Researcher: How can a binder grip a surface where small hydrophobic patches lie among charged side chains and exposed backbone? The target is a Stormageddonvirus tail assembly chaperone: MAAKHDPTNHPFEVGMEVLIDDVNRRGRPLTEAVVSKVGRKLVYATMYGRDVGFRLETRAANDNYGHQSIWTPEEVAERERRAYLDRRLATYGLRSEFGGTKFRELPTEVVEELLEVLDRHAERDSD

The starting minibinder is: MSKEEVEKLKEITNRLQLILLKIIIAQQPEPYYGEDEEDGPPKPQRELNRAFGAIFEEIDKLA

Backbone model:
Amino acid sequence: MAAKHDPTNHPFEVGMEVLIDDVNRRGRPLTEAVVSKVGRKLVYATMYGRDVGFRLETRAANDNYGHQSIWTPEEVAERERRAYLDRRLATYGLRSEFGGTKFRELPTEVVEELLEVLDRHAERDSD
Amino acid sequence: MSKEEVEKLKEITNRLQLILLKIIIAQQPEPYYGEDEEDGPPKPQRELNRAFGAIFEEIDKLA
Repeated sequence: MAAKHDPTNHPFEVGMEVLIDDVNRRGRPLTEAVVSKVGRKLVYATMYGRDVGFRLETRAANDNYGHQSIWTPEEVAERERRAYLDRRLATYGLRSEFGGTKFRELPTEVVEELLEVLDRHAERDSD
Repeated sequence: MSKEEVEKLKEITNRLQLILLKIIIAQQPEPYYGEDEEDGPPKPQRELNRAFGAIFEEIDKLA
């Protein structure tokens, strides 16, 4: 079963600032919005003169397209931090699926320690 | 106005809308929690959306 969010245990509250991700606008800053309503299955956020409903279970917009999703700023920050660390590992040839190694399963702190060691070694070798 | 300038104006306008929305929400006696697919937000929030929807339409005409 795919990982799903629990609709009865979610972080959204009316008045909360949130960020909207749109798969068709990759590379652009996420859209700023505010939660306008919290229901049992849906959360609504206001942006650009409209309210858009998002399914709590999937975080996806409740429309025919499903291209937008709703996230807290904290969730976005953690996702961006980890993506940055993963990109740095890749510069050393260490990709999440390389040789069956599951770098994506390592705690973020361990990845940071790995990068510190790799950076120190690379600096010493270039001297 | 260029497309880029119109987009920037829309971003600023959206931020203003969100500030006003937060003020309206703070003046309500309780958080709004209702049925998922019915009614939508309270009337003041709906009127704010209608007003800003019209403003965004006017901004798009500048491109």

Modeller: Every structure and binding effect here is computed, not measured.

Researcher: Will the target be bound less tightly with phenylalanine in place of the binder's Pro41, glutamate in place of Lys43 and glutamine in place of Glu58? Only Pro41 has steady contacts, with target Ser36 and Asp51.

Modeller: No, more tightly by prediction, making this mutant the running best. Phe41 also reaches target Lys37 and Tyr44. Its ring may cover more surface, though the mutations are not separated.

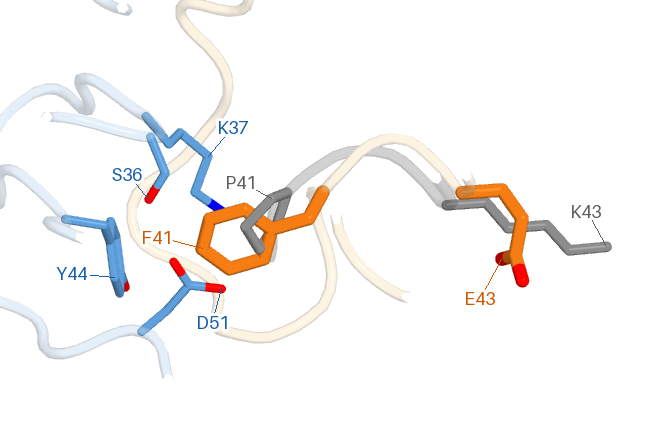
Phenylalanine in place of Pro41 and glutamate in place of Lys43, with old side chains gray, new ones orange, and target Ser36, Lys37, Tyr44 and Asp51 blue. The close-ups each come from a single predicted structure, whose polar contacts are dashed; the text counts only contacts that most of the models share.

Researcher: Do methionine in place of Asn14, tryptophan in place of Glu35 and arginine in place of Asn49 outperform the running best? Asn14 hydrogen-bonds to the target backbone at Glu32 and Tyr48, Glu35's backbone to target Lys37, and Asn49 to target Asp51.

Modeller: No, predicted binding is far worse. Those bonds disappear, and Arg49's salt bridge to Asp51 apparently cannot compensate.

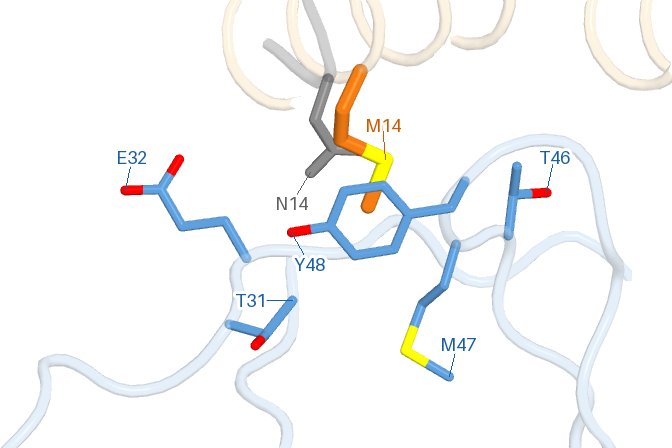
Methionine in place of Asn14, beside target Glu32, Met47 and Tyr48.

Researcher: True or false: glutamate in place of Ile19 and aspartate in place of both Glu35 and Glu37 would favor binding. Ile19 has no steady partner; both glutamates bond through their backbones to target Lys37.

Modeller: True, as modelled, and this becomes the running best. The backbone bonds persist and binder Leu18 regains target Thr46, but Glu19 approaches the target's like-charged Glu17. The contacts give no clear explanation.

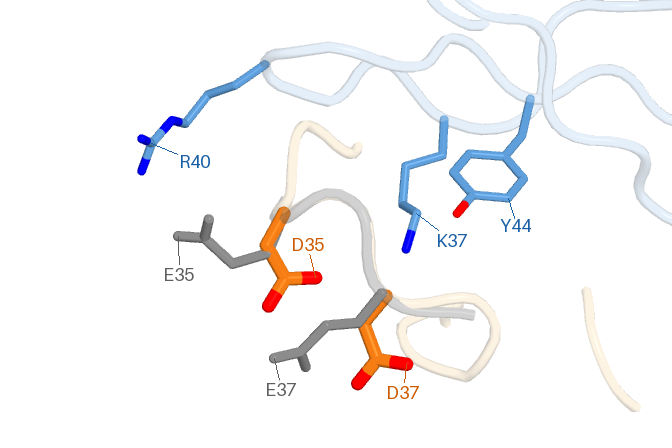
Aspartate in place of Glu35 and Glu37, beside target Lys37, Arg40 and Tyr44.

Researcher: Could alanine in place of Lys22, glutamine in place of Glu38 and tryptophan in place of Phe52 weaken the interaction? Lys22 salt-bridges target Glu17 and rests against Val34; the others only graze the target.

Modeller: Yes, a large weakening is predicted, with no reliable bound arrangement. The lost charge pair or the tryptophan's bulk could be responsible.

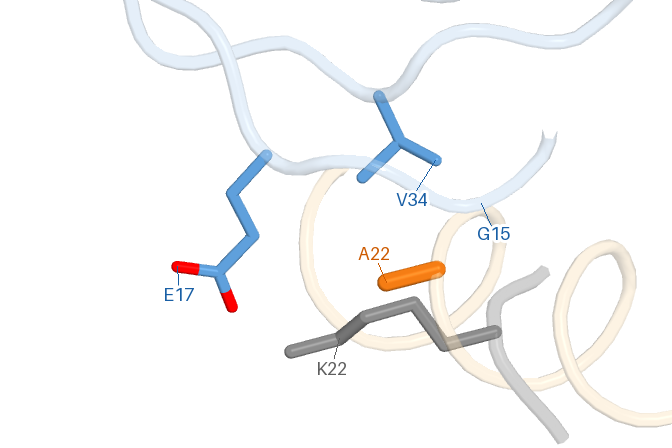
Alanine in place of Lys22, overlaid on the earlier pose beside target Glu17 and Val34.

Researcher: Which way does affinity shift with isoleucine in place of both Leu21 and Asp36, and leucine in place of Phe56? Leu21 contacts target Val34 and Thr46, Asp36 bonds to the target backbone at Arg40, Lys41 and Leu42, and Phe56 covers target Tyr48 and Gly49.

Modeller: Sharply downward, by prediction. Ile21 loses Thr46, Leu56 loses Gly49, and Ile36 merely brushes target Lys37. Isoleucine's side chain cannot accept hydrogen bonds, which probably contributes.

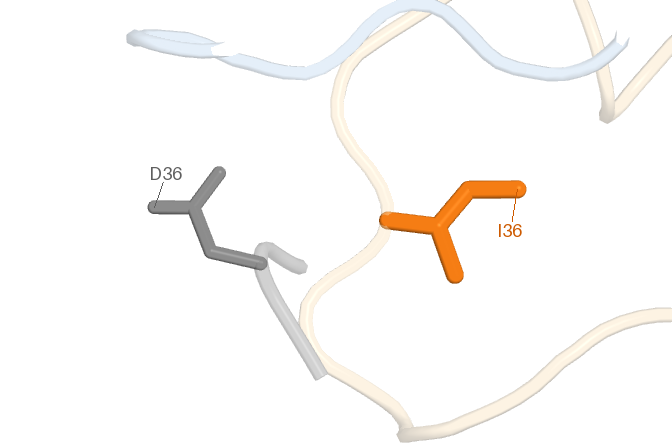
Isoleucine in place of Asp36, with the old binder overlaid on the new pose.

Researcher: Will binding be looser with proline in place of that loop-binding Asp36 and serine in place of Gly53, which grazes target Gly49?

Modeller: Yes, it is predicted to loosen. Ser53 still grazes Gly49, while Pro36 shifts to target Lys37, Val38 and Gly39. Binder Gly34 loses its backbone bond to target Val38, suggesting a displaced loop.

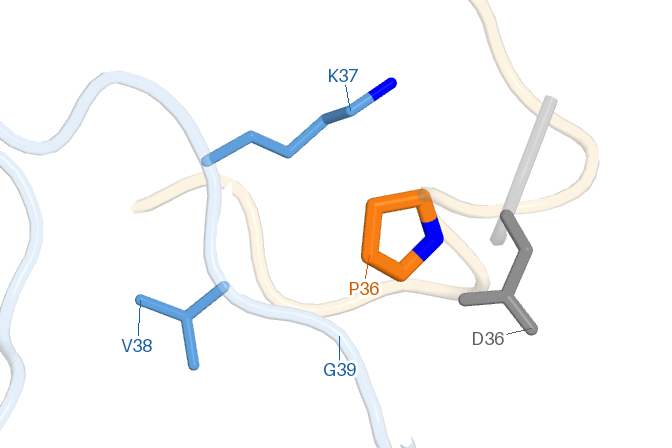
Proline in place of Asp36 beside target Lys37, Val38 and Gly39, with the old binder overlaid on the new pose.

Researcher: Do tyrosine in place of Leu18, threonine in place of Phe41 and tryptophan in place of Phe56 outperform the running best? Leu18 lies against target Glu32, Ala33, Val34 and Thr46; the phenylalanines meet target Tyr44 and Tyr48 respectively.

Modeller: No, the mutant is predicted to underperform badly, and its placement is uncertain. Larger rings may crowd the interface while threonine covers too little.

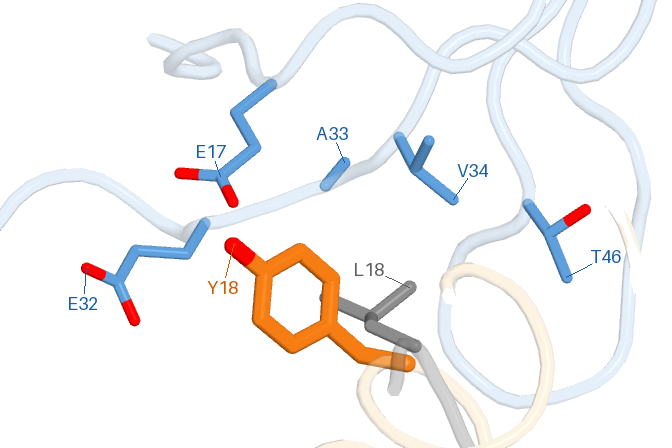
Tyrosine in place of Leu18, beside target Glu32, Ala33, Val34 and Thr46.

Researcher: True or false: methionine in place of Asn14, glycine in place of Asp37 and tyrosine in place of Phe56 would favor binding. The originals engage the target's backbone, Lys37 and Tyr48 respectively.

Modeller: False; computed binding worsens. Gly37 and Tyr56 keep their partners. Met14 touches target Met47 and Tyr48 without asparagine's hydrogen bonds, a plausible cost.

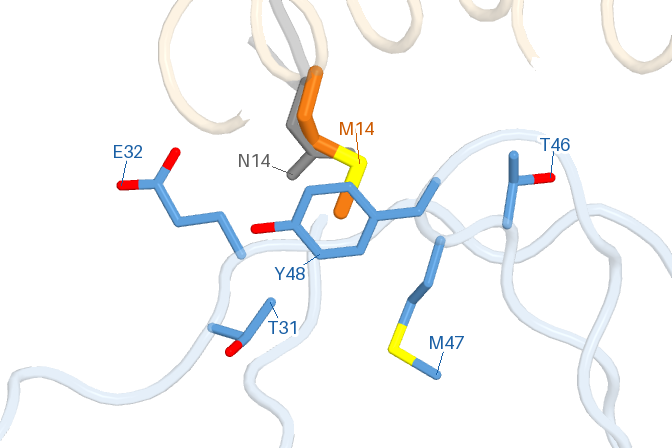
Methionine in place of Asn14, near target Glu32, Met47 and Tyr48.

Researcher: Could arginine in place of Leu18, aspartate in place of Glu19 and tyrosine in place of Lys22 weaken the interaction? Leu18 and Lys22 share target Val34, and Glu19 sits near Lys22's partner, Glu17.

Modeller: Yes, severely in the prediction, which gives no trustworthy pose. Putting charge on a hydrophobic patch while removing a salt bridge may explain it.

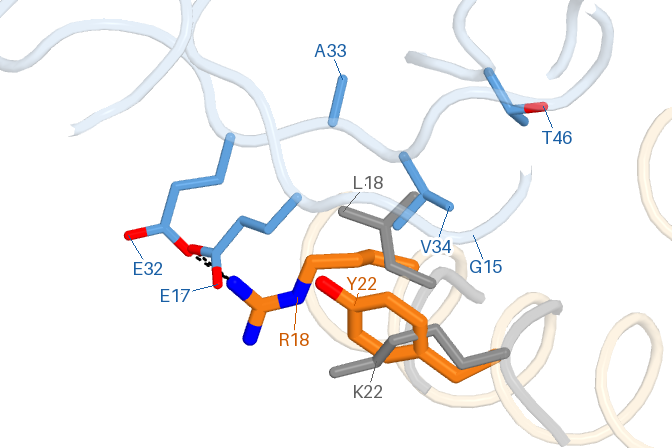
Arginine in place of Leu18 and tyrosine in place of Lys22, beside target Glu17 and Val34.

Researcher: Predict the affinity shift with glutamate in place of Asp36 and aspartate in place of Glu38. Asp36 holds the target backbone around Lys41; Glu38 skims target Tyr44.

Modeller: Downward is the expectation. Asp38's backbone bonds to target Lys37, and Glu36 trades its backbone bonds for a salt bridge to target Arg40. Charge is conserved, so side-chain length probably matters.

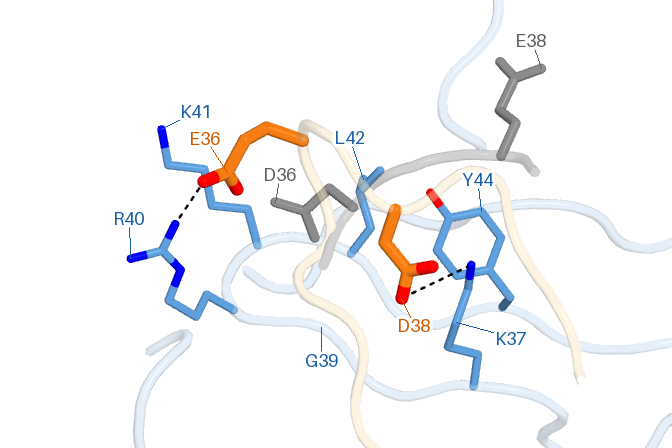
Glutamate in place of Asp36 and aspartate in place of Glu38, beside target Lys37, Arg40 and Tyr44.

Researcher: Will the target be held less tightly with arginine in place of Lys10, glycine in place of Tyr33 and isoleucine in place of Phe56? Lys10 and Phe56 share target Tyr48; Tyr33 covers target Val14 and Val38.

Modeller: Yes, less tightly as modelled. Arg10 and Ile56 keep Tyr48, but Ile56 misses target Gly49 and Gly33 leaves both valines. Reduced hydrophobic burial is a likely cause.

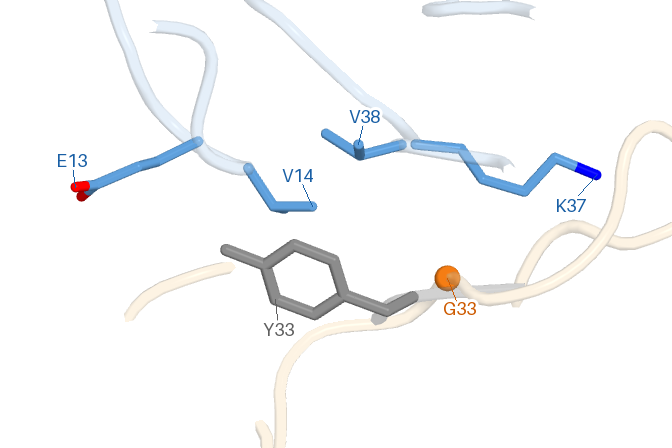
Glycine in place of Tyr33, beside target Val14, Lys37 and Val38.

Researcher: Do proline in place of Phe41 and methionine in place of Phe56 beat the running best? Those rings cover the target patches around Tyr44 and Tyr48.

Modeller: No, predicted binding falls far short. Pro41 loses target Lys37 and Met56 loses target Gly49. Broad, flat side chains may suit these patches better.

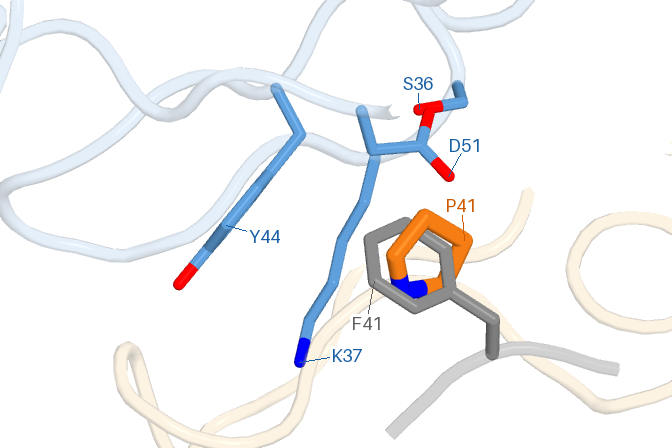
Proline in place of Phe41, beside target Ser36, Lys37, Tyr44 and Asp51.

Researcher: True or false: threonine in place of Gly34 and tyrosine in place of Asp36 would favor binding. Both originals bond to the target backbone, at Val38 and at Arg40 through Leu42.

Modeller: False; binding is expected to suffer. Thr34 leans on target Lys37 and Tyr36 has no lasting contact. Binder Asp37 picks up the Arg40 backbone, apparently an incomplete substitute.

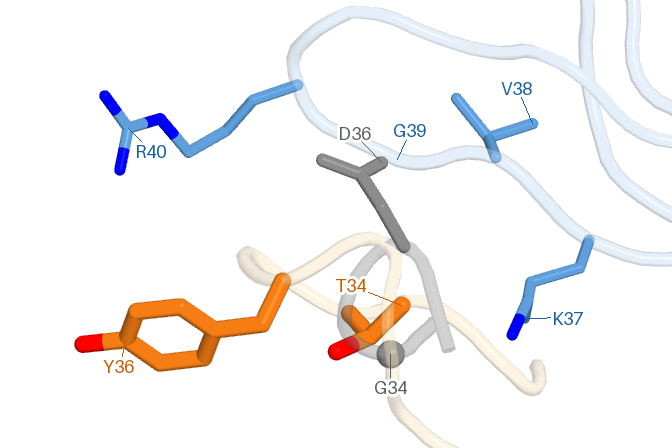
Threonine in place of Gly34 and tyrosine in place of Asp36 beside target Lys37 through Arg40, with the old binder overlaid on the new pose.

Researcher: Could glycine in place of Pro31 and glutamate in place of Asp39 weaken the interaction? Pro31 touches target Val14; Asp39 has no steady partner.

Modeller: Unlikely; predicted binding strengthens, and this becomes the running best. Neither new residue makes steady contact, but binder Tyr32 shifts from target Lys37 to Val14 and Ser36. Glycine's flexibility may let the loop settle.

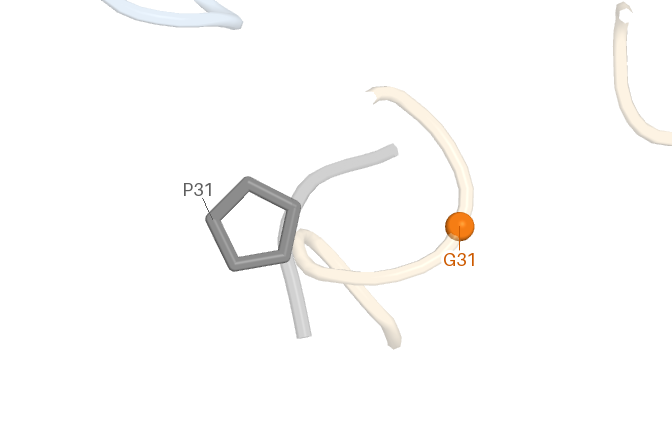
Glycine in place of Pro31, with the old binder overlaid on the new pose.

Researcher: Where does affinity go with proline in place of Asp37, leucine in place of Phe41 and valine in place of Gln45? Asp37's backbone bonds to target Lys37, Phe41 covers the Tyr44 patch, and Gln45 bonds to target Thr46 and Asp51.

Modeller: Steeply downward, as computed. Pro37 and Val45 lose those hydrogen bonds, and Leu41 misses target Tyr44. Any of these losses could contribute.

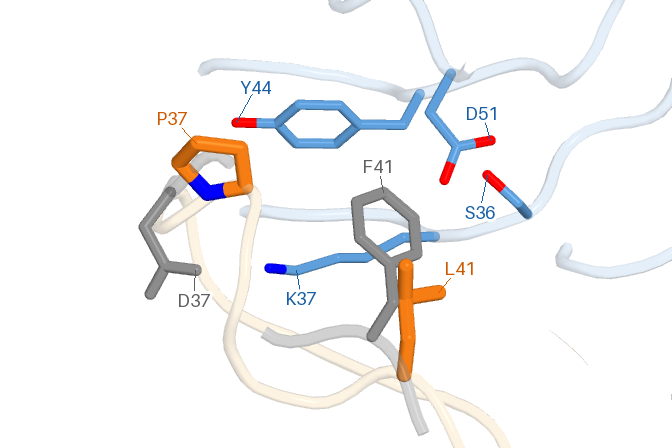
Leucine in place of Phe41 and proline in place of Asp37, beside target Lys37, Tyr44 and Asp51.

Researcher: Will binding loosen with asparagine in place of Gln17, serine in place of Leu18 and tyrosine in place of Phe56? Gln17 bonds to the backbone of target Gly49, which Phe56 also touches; Leu18 covers the target's Val34 patch.

Modeller: Yes, by prediction. Asn17 keeps its bond, but Tyr56 loses Gly49 and Ser18 hardly reaches Val34. Serine is probably too small and polar there.

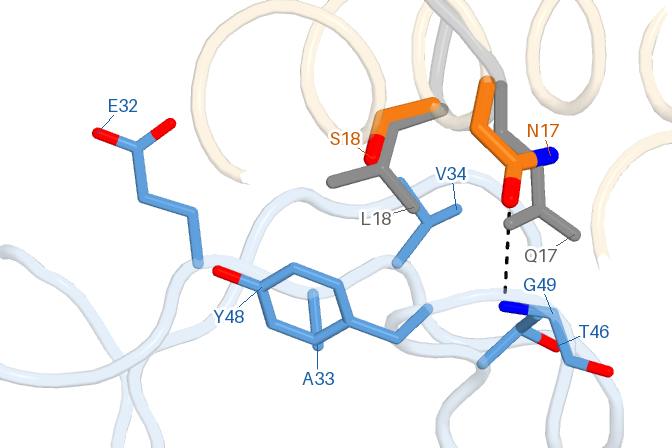
Serine in place of Leu18 and asparagine in place of Gln17, beside target Val34, Thr46 and Gly49.

Researcher: Do threonine in place of Ser2 and proline in place of Phe41 outperform the running best? Ser2 has no steady contact; Phe41 meets target Ser36, Lys37, Tyr44 and Asp51.

Modeller: No, modelled binding is weaker. Thr2 remains unengaged and Pro41 keeps the same neighbours, but binder Tyr32 loses its packing against target Val14 and Ser36. Proline may cover less surface or reshape the loop.

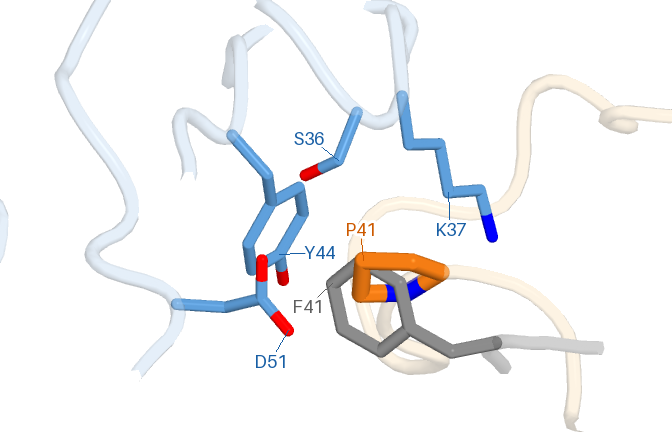
Proline in place of Phe41, near target Ser36, Lys37, Tyr44 and Asp51.

Researcher: Which design is best overall?

Modeller: The one carrying Glu19, Gly31, Asp35, Asp37, Glu39, Phe41, Glu43 and Gln58, predicted to bind far better than the start, in a confidently modelled complex: MSKEEVEKLKEITNRLQLELLKIIIAQQPEGYYGDDDEEGFPEPQRELNRAFGAIFEQIDKLA

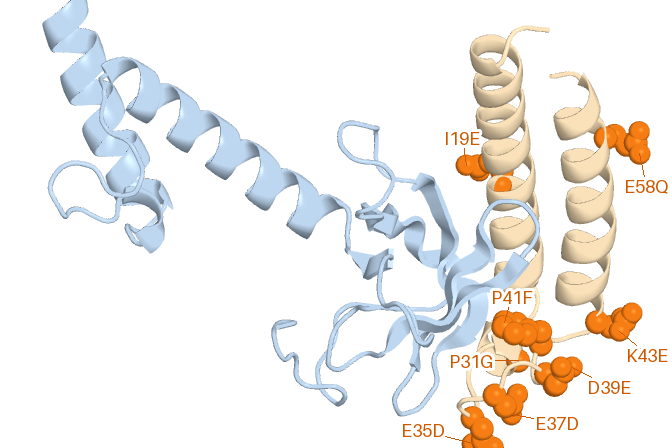
The final complex, with the target pale blue, the binder pale orange and side chains differing from the start as orange spheres.

Researcher: What does this target want from a binder?

Modeller: The predictions favor a short carboxylate, binder Asp36, against the target backbone from Arg40 to Leu42. They favor Phe41 and Phe56 against target Tyr44 and Tyr48, Leu18 and Leu21 over target Val34 and Thr46, and Tyr33 over target Val14 and Val38. Around these, they favor hydrogen-bonding amides at binder Asn14, Gln45 and Asn49, a positive Lys22 opposite target Glu17, and glycines at binder positions 31 and 34.

They disfavor lengthening or removing Asp36's carboxylate, replacing either phenylalanine, making those amides hydrophobic, and putting bulky, charged or small polar residues at position 18. Because the mutations come in groups, each single-position preference remains an inference.